Substitutions in a minibinder against a DUF596 protein

The target was a DUF596 domain-containing protein from Pseudomonadota.

Target sequence: MIYISEKVKKEMLETSKNLWLSALFSAVSSYCVGINFEQHKEIFFQLIKEALDADLIKFIPPNGIWYEGYDIWDVSSDEIVAYLRDNFPKDATDELDEDVNLYFYITAPAVLWRQDDGSYYGS

Starting minibinder: PSPAERKAMYERLDELAGLLHALRDQLIAVHDEKKRDPGRARELGRIIRSIIAQMRAVTAAQMATNRRLAQ

Folding the sequences together gives this model.
């Protein structure tokens, strides 16, 4: 089990804010040196759960449209994380895997970042 | 980076995302056509991989900027 301070978790989220979900995945490997890929994934999903529970992020529904005006995926944070885990490429062993790229840029639901005025920003 | 430079980086990501969204629809259509036109499927795949590579590069540059601002 890898301890991660609240300061480091905050920095990972801040460096990824307003970017695609893949940015948060990369932040984990950048801040948590020496982890294996399974640990990388687990920390990533932990951060998503915590960010959802803190209302720092939301997601659009699966297969939703990435353009402004789309619905917010209004289910529990546990349901969202379970979906993201279940659809993560099971055979991938590193961050540069082609299926991981397709996951983050094509098939995964888009993340929406909370702004200072309470609105949510997605790219 | 200035506010204008940061805005330009986000605008570049929006442009690439728009291209990727349009290609997603074509990817779905090509998947239905894969048995009939494999050359088109391969060409579309190359374009998508190129767009993803460009998005990764811009994202990395933006994350580096964000990390400096967070410190």
């Amino acid at each position: 089990m890898i301890y991660i301070s609240e300061k480091v978790k905050k920095e990972m989220l801040e460096t990824s804010k307003n970017l695609w979900l893949s940015a948060l995945f990369s932040a984990v490997s950048s801040y948590c040196v020496g982890i294996n890929f399974e640990q990388h994934k687990e920390i990533f999903f932990q951060l998503i759960k915590e960010a959802l529970d803190a209302d720092l992020i939301k997601f659009i529904p699966p297969n939703g449209i990435w353009y402004e005006g789309y619905d917010i995926w209004d289910v529990s944070s546990d349901e969202i994380v379970a979906y993201l885990r279940d659809n993560f490429p099971k055979d991938a062993t590193d961050e540069l895997d082609e299926d991981v790229n397709l996951y983050f840029y094509i098939t995964a639901p888009a993340v929406l970042w909370r702004q200072d005025d309470g609105s949510y920003y997605g790219s | 980076p200035s506010p204008a430079e940061r805005k330009a980086m986000y605008e570049r990501l929006d442009e690439l995302a728009g291209l990727l969204h349009a290609l997603r629809d074509q990817l779905i259509a090509v998947h239905d056509e894969k048995k009939r036109d494999p050359g088109r499927a391969r060409e579309l795949g190359r374009i998508i991989r190129s767009i993803i590579a460009q998005m990764r590069a811009v994202t990395a540059a933006q994350m580096a900027t964000n990390r400096r601002l967070a410190q």

All structures and binding outcomes here were computed, and none was tested by experiment.

The first mutant carried Arg24→Phe in the binder's first helix, and computed binding went down. Neither it nor the starting design had a reliable placement on the target, so no contact could explain the difference. The starting sequence remained the working design.

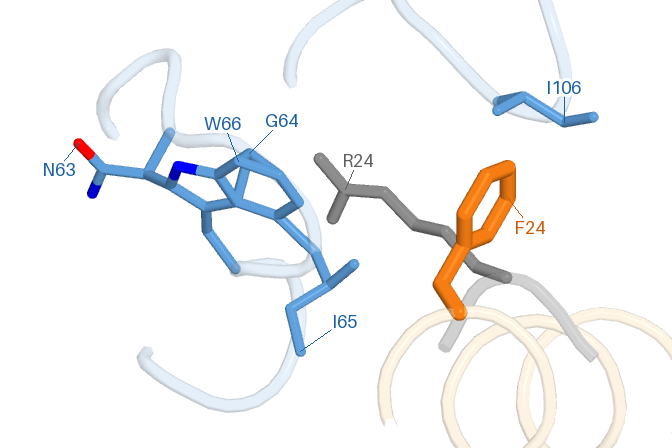
Arg24→Phe near target Trp66 and Ile106, with the old side chain in gray, the new one in orange and target residues in blue. Dashes in these pictures mark polar contacts in a single prediction; the description keeps to bonds found in a majority of the models.

With Tyr10→Phe, also in the first helix, computed binding again went down. The substitution removed only a hydroxyl group, but with both complexes uncertain, its effect could not be traced. It was dropped.

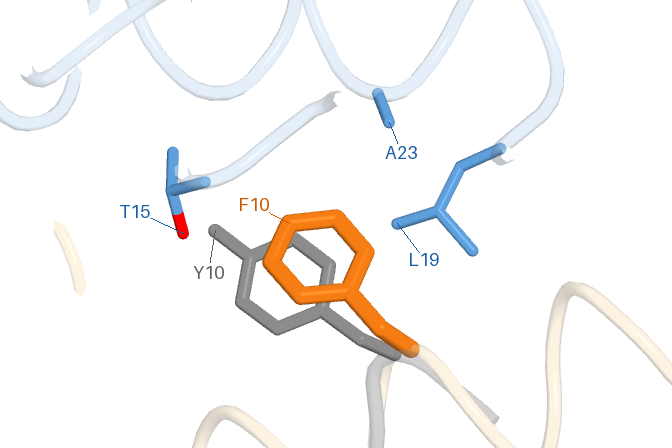
Tyr10→Phe with target Thr15, Leu19 and Ala23, the old binder superimposed on the new pose.

Gln62→Trp, in the second helix, sent computed binding up. The binder now took a defined position, with Trp62 lying against target Asn18, Leu19 and Ser123. Its broad ring may have helped by covering these loop residues. This mutant became the working design.

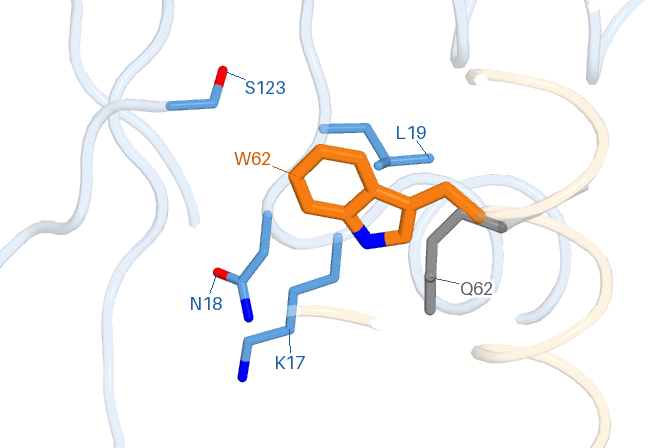
Gln62→Trp with target Lys17, Asn18, Leu19 and Ser123.

The next mutant combined Arg24→Trp, Arg49→Lys and Arg67→Tyr, and computed binding went down sharply. Binder Arg24 had rested on target Trp20 and Trp66, while Arg49 had grazed target Glu98 and Arg67 had brushed target Thr15 and Tyr31. The mutant could not be placed reliably, and no single substitution could be blamed. None was kept.

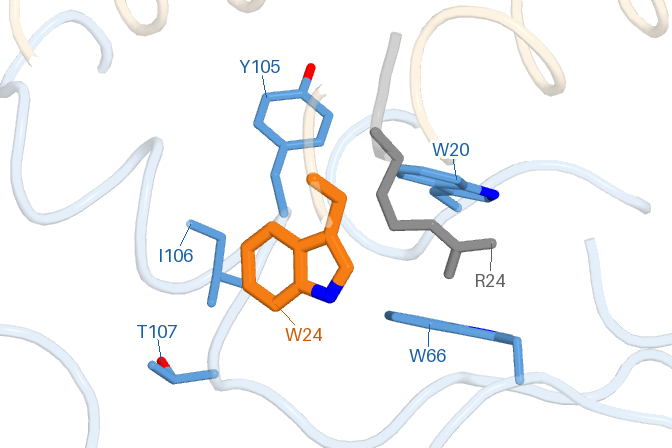
Arg24→Trp superimposed on the earlier pose, with target Trp20, Trp66, Tyr105 and Ile106.

Tyr10→Asn brought computed binding far down. Binder Tyr10 had made no lasting contact with the target, so the interface did not explain why the complex became uncertain. Both replacements tried here removed the phenolic side chain, which may have mattered within the binder itself. Tyrosine stayed.

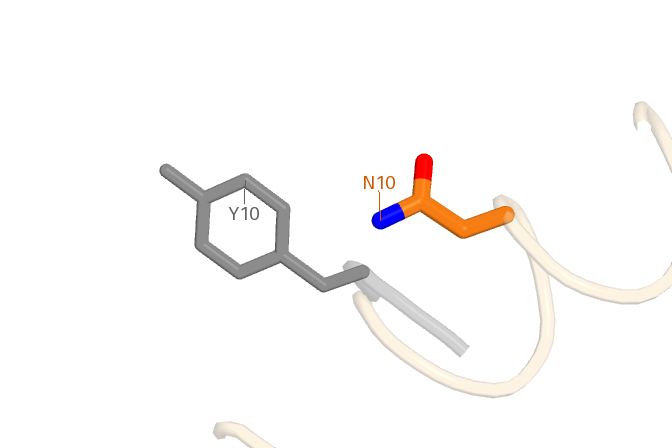
Tyr10→Asn superimposed on the earlier pose, with no target residue close enough to draw.

After Ser2→Asn, in the loop at the binder's N terminus, computed binding went down steeply. Ser2 had no persistent target contact either, yet the mutant lost its defined placement. Serine often caps the start of a helix, although nothing here established that role. The substitution was discarded.

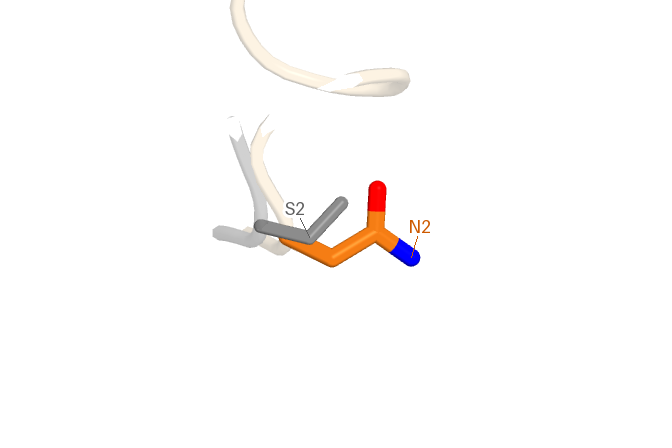
Ser2→Asn superimposed on the earlier pose, with no target residue in range.

His31→Asp, in the first helix, also took computed binding a long way down. The histidine ring had leaned on target Leu102 and Ile106, and the mutant had no dependable pose. Aspartate is short and charged, and so was probably a poor cover for this hydrophobic patch. Histidine was retained.

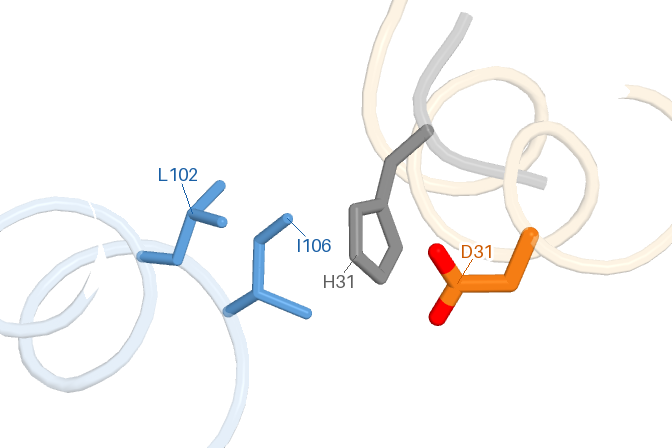
His31→Asp superimposed on the earlier pose, with target Leu102 and Ile106.

When Arg24→Gly, Thr59→Ala and Arg67→Leu were made together, computed binding went down heavily. Glycine removed the side chain that had met target Trp20 and Trp66, alanine shrank the one against target Ala23, and leucine replaced a marginal contact with target Thr15 and Tyr31. Lost packing or a glycine-weakened helix could have left the complex unsettled, but the causes were inseparable. The working design was unchanged.

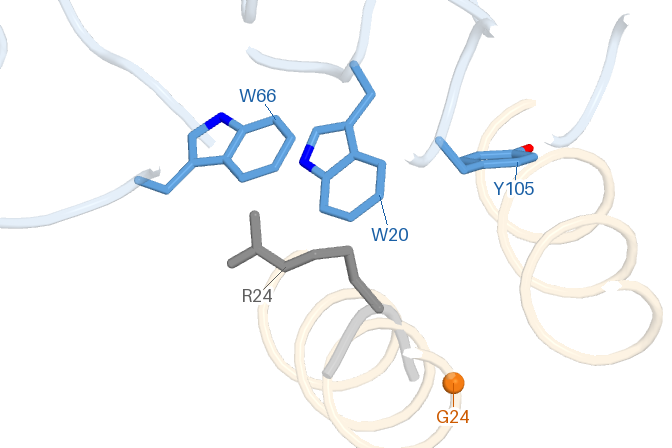
Arg24→Gly superimposed on the earlier pose, with target Trp20, Trp66 and Tyr105.

Arg49→Thr, in the second helix, drove computed binding far down. The arginine had only just reached target Glu98, yet without it no reliable placement emerged. Opposite charges attract even without close packing, so a long, positive side chain may have mattered more than that light touch suggested. Arg49 was kept.

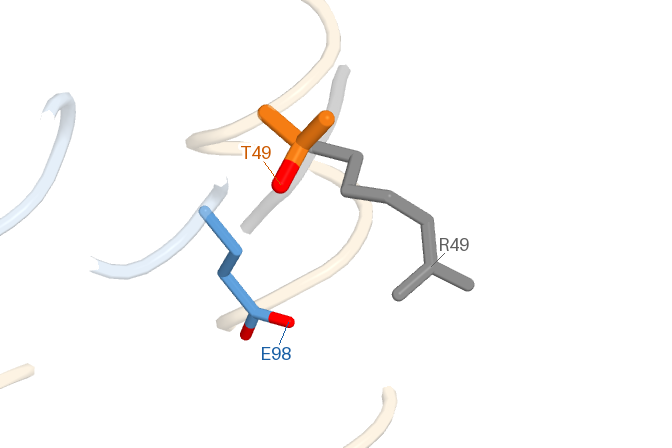
Arg49→Thr with target Glu98.

For Arg67→Ala, near the end of the second helix, computed binding went down, though less severely. The arginine had skimmed target Thr15 and Tyr31, and the mutant's position was uncertain. Such faint contacts explained little, and the substitution was not adopted.

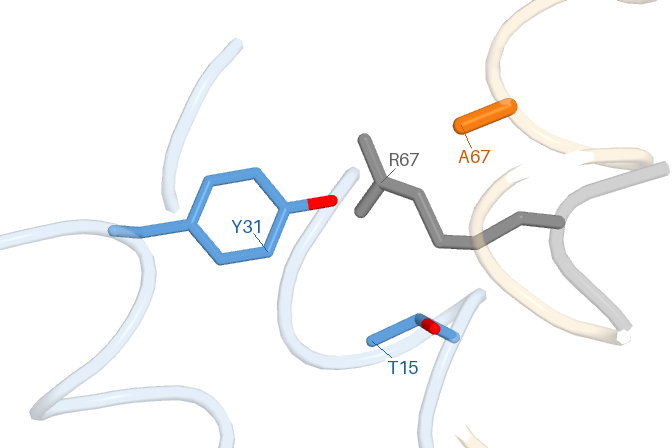
Arg67→Ala superimposed on the earlier pose, with target Thr15 and Tyr31.

Arg24→Lys pushed computed binding down by a large margin. The defined pose, with Arg24 against target Trp20 and Trp66, was lost even though the positive charge was preserved. Arginine ends in a flat guanidinium group that can stack on aromatic rings and donate several hydrogen bonds. Lysine, phenylalanine, tryptophan and glycine all lack that combination, which plausibly explained why arginine was favored. It stayed.

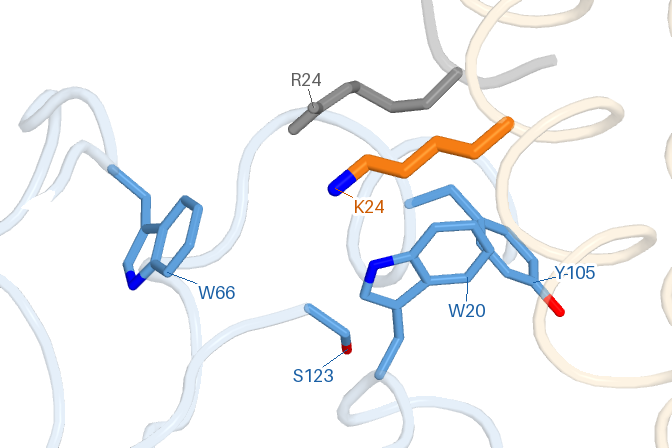
Arg24→Lys with target Trp20, Trp66, Tyr105 and Ser123.

A mutant with Ile28→Leu, His31→Asn and Arg56→Tyr saw computed binding go far down. Binder Ile28 had lightly touched target Ile106, and His31 had covered target Leu102 and Ile106. Binder Arg56 had formed a salt bridge with target Glu95 and a hydrogen bond to target Asn101. Tyrosine cannot supply that charge, but any of the substitutions could have cost the mutant its placement. All were dropped.

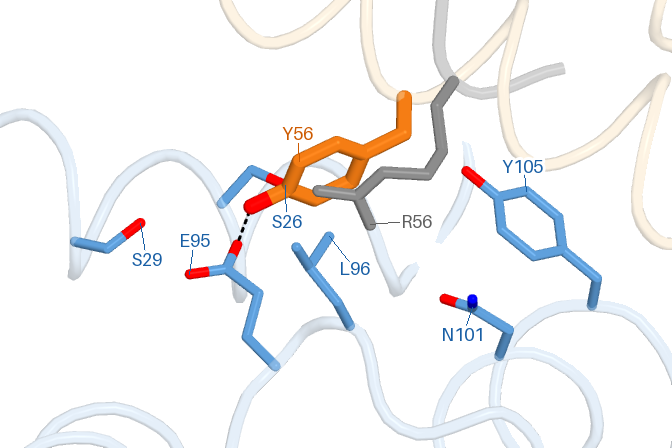
Arg56→Tyr with target Glu95, Leu96, Asn101 and Tyr105.

With Ala41→Gly, in the second helix, computed binding went up greatly. Neither residue held a steady contact with the target, and the gains appeared elsewhere. Binder His21 settled against target Trp20, while Arg24 and Arg56 gained hydrogen bonds to the backbones of target Ile106 and Glu95, respectively. Glycine allows more backbone freedom and, close to the turn between the helices, may have let them seat better. This became the working design.

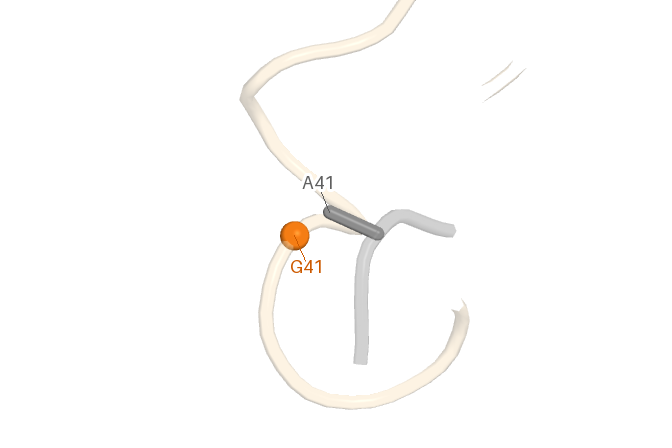
Ala41→Gly, with no target residue near enough to show.

Ser2→Asn was tried again in this background, and computed binding went down sharply. Position 2 stayed clear of the target, but binder Trp62 lost its contact with target Ser123, and binder Met63 and Asn66 came away from target Leu19. How the effect reached the other end of the chain was unclear. Serine was kept.

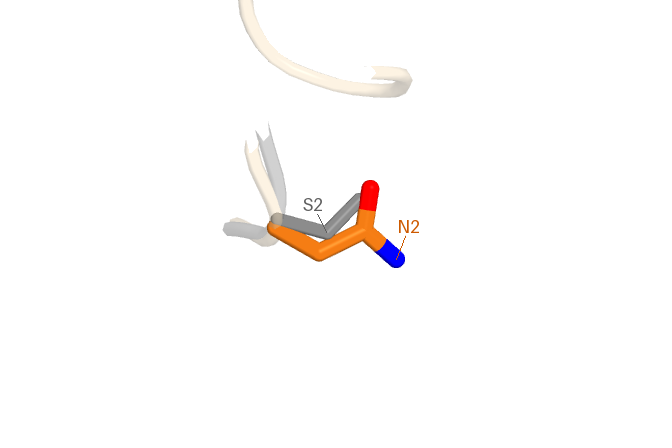
Ser2→Asn with the old binder superimposed on the new pose and no target residue in range.

Met9→Leu, Trp62→Gln and Thr65→Ile came together, and computed binding went up. Positions 9 and 65 had no stable target contacts before or after. Trp62 had spanned target Leu19, Trp20 and Ser123, whereas the restored glutamine met only Leu19. Binder His21 now packed against target Ser123, and binder Asn66 against target Thr15. Binder Met55 left target Trp20, and Met63 and Asn66 left target Leu19, so those Leu19 contacts were evidently dispensable. No substitution could be credited alone, but the tryptophan that had helped earlier was not required here. The mutant became the working design.

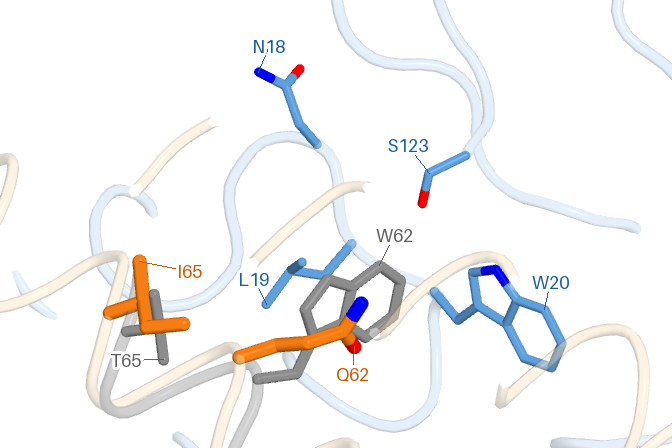
Trp62→Gln and Thr65→Ile with target Asn18, Leu19, Trp20 and Ser123.

Under Arg24→Ala, Leu27→Asn and His31→Phe, computed binding went down a great deal. Binder Arg24 had lain against target Trp20 and Trp66 while hydrogen bonding to the backbone of target Tyr105 and Ile106. Binder Leu27 had nestled among target Leu102, Tyr105 and Ile106, and His31 had touched Ile106. Removing the guanidinium and putting a polar amide on a hydrophobic patch were both plausible reasons why no dependable pose remained, though neither was isolated. The set was rejected.

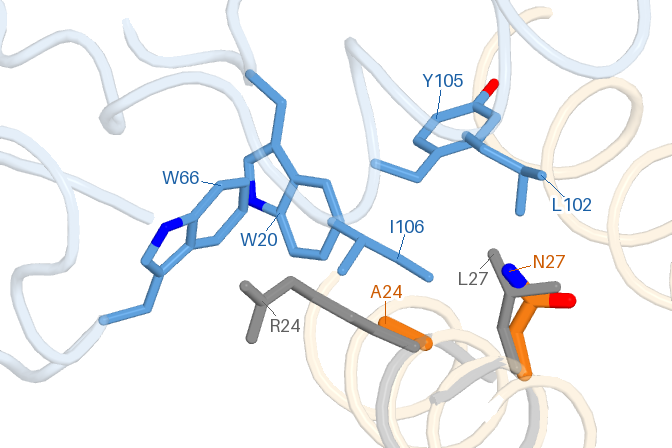
Arg24→Ala and Leu27→Asn superimposed on the earlier pose, with target Trp20, Trp66, Leu102, Tyr105 and Ile106.

Asp14→Asn, in the first helix, left computed binding about level. The aspartate's faint contact with target Tyr121 disappeared, as did the hydrogen bond from binder Arg56 to the backbone of target Glu95. The charge at position 14 seemed to matter little, and the working design stood.

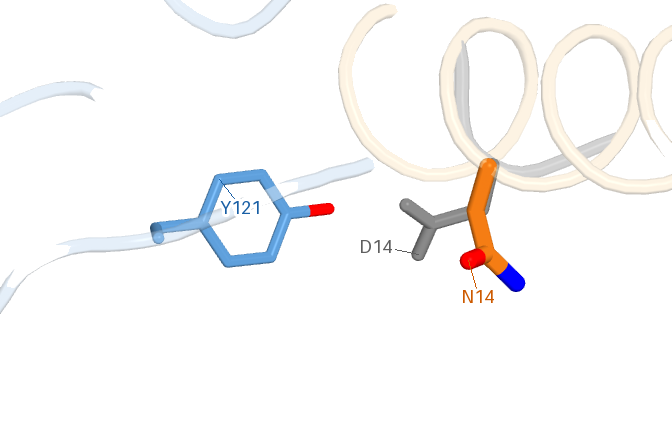
Asp14→Asn with target Tyr121.

The best design overall therefore differed from the start by Met9→Leu, Ala41→Gly and Thr65→Ile. Its computed binding was far higher, and its interface was confidently predicted.

Best design: PSPAERKALYERLDELAGLLHALRDQLIAVHDEKKRDPGRGRELGRIIRSIIAQMRAVTAAQMAINRRLAQ

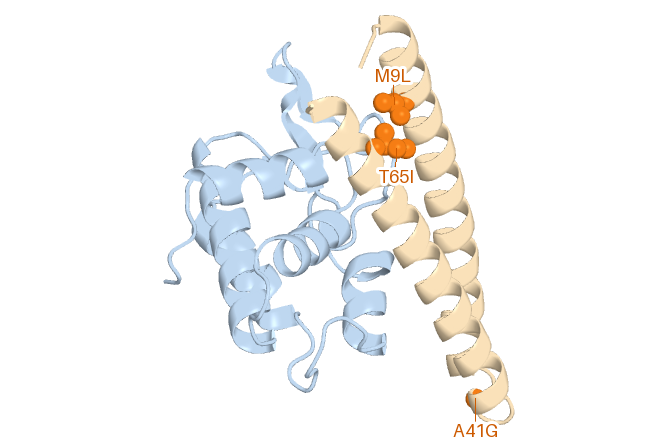
The final complex, with the target in pale blue, the binder in pale orange and side chains that differ from the start as orange spheres.

On the first helix, the predictions favored arginine at binder position 24, lying against target Trp20 and Trp66 and bonding to the backbone of Tyr105 and Ile106. Binder Leu20 and His21 also covered target Trp20, with His21 bonding to the backbone of target Ser123. The target's hydrophobic patch of Leu102, Tyr105 and Ile106 was met by nonpolar binder residues Leu27, Ile28, Ile52 and Met55, together with the ring of His31.

The target's acidic residues were paired with long, positive side chains: binder Lys34 and Arg49 at Glu98, and Arg56 at Glu95, with further hydrogen bonds from Arg56 to Asn101 and Tyr105. Farther along, binder Thr59 and Met63 packed against target Ala23, Gln62 met target Leu19, and Asn66 bonded to the backbone of target Thr15 and Lys17. Many of these positions were never varied alone, so their support came from the modelled structure.

The predictions argued against replacing Arg24, even with lysine, against an acid at position 31, and against a short, neutral residue at position 49. They also favored keeping Ser2, Tyr10 and Arg67, and above all having glycine at position 41, which improved the modelled interface without any steady contact of its own.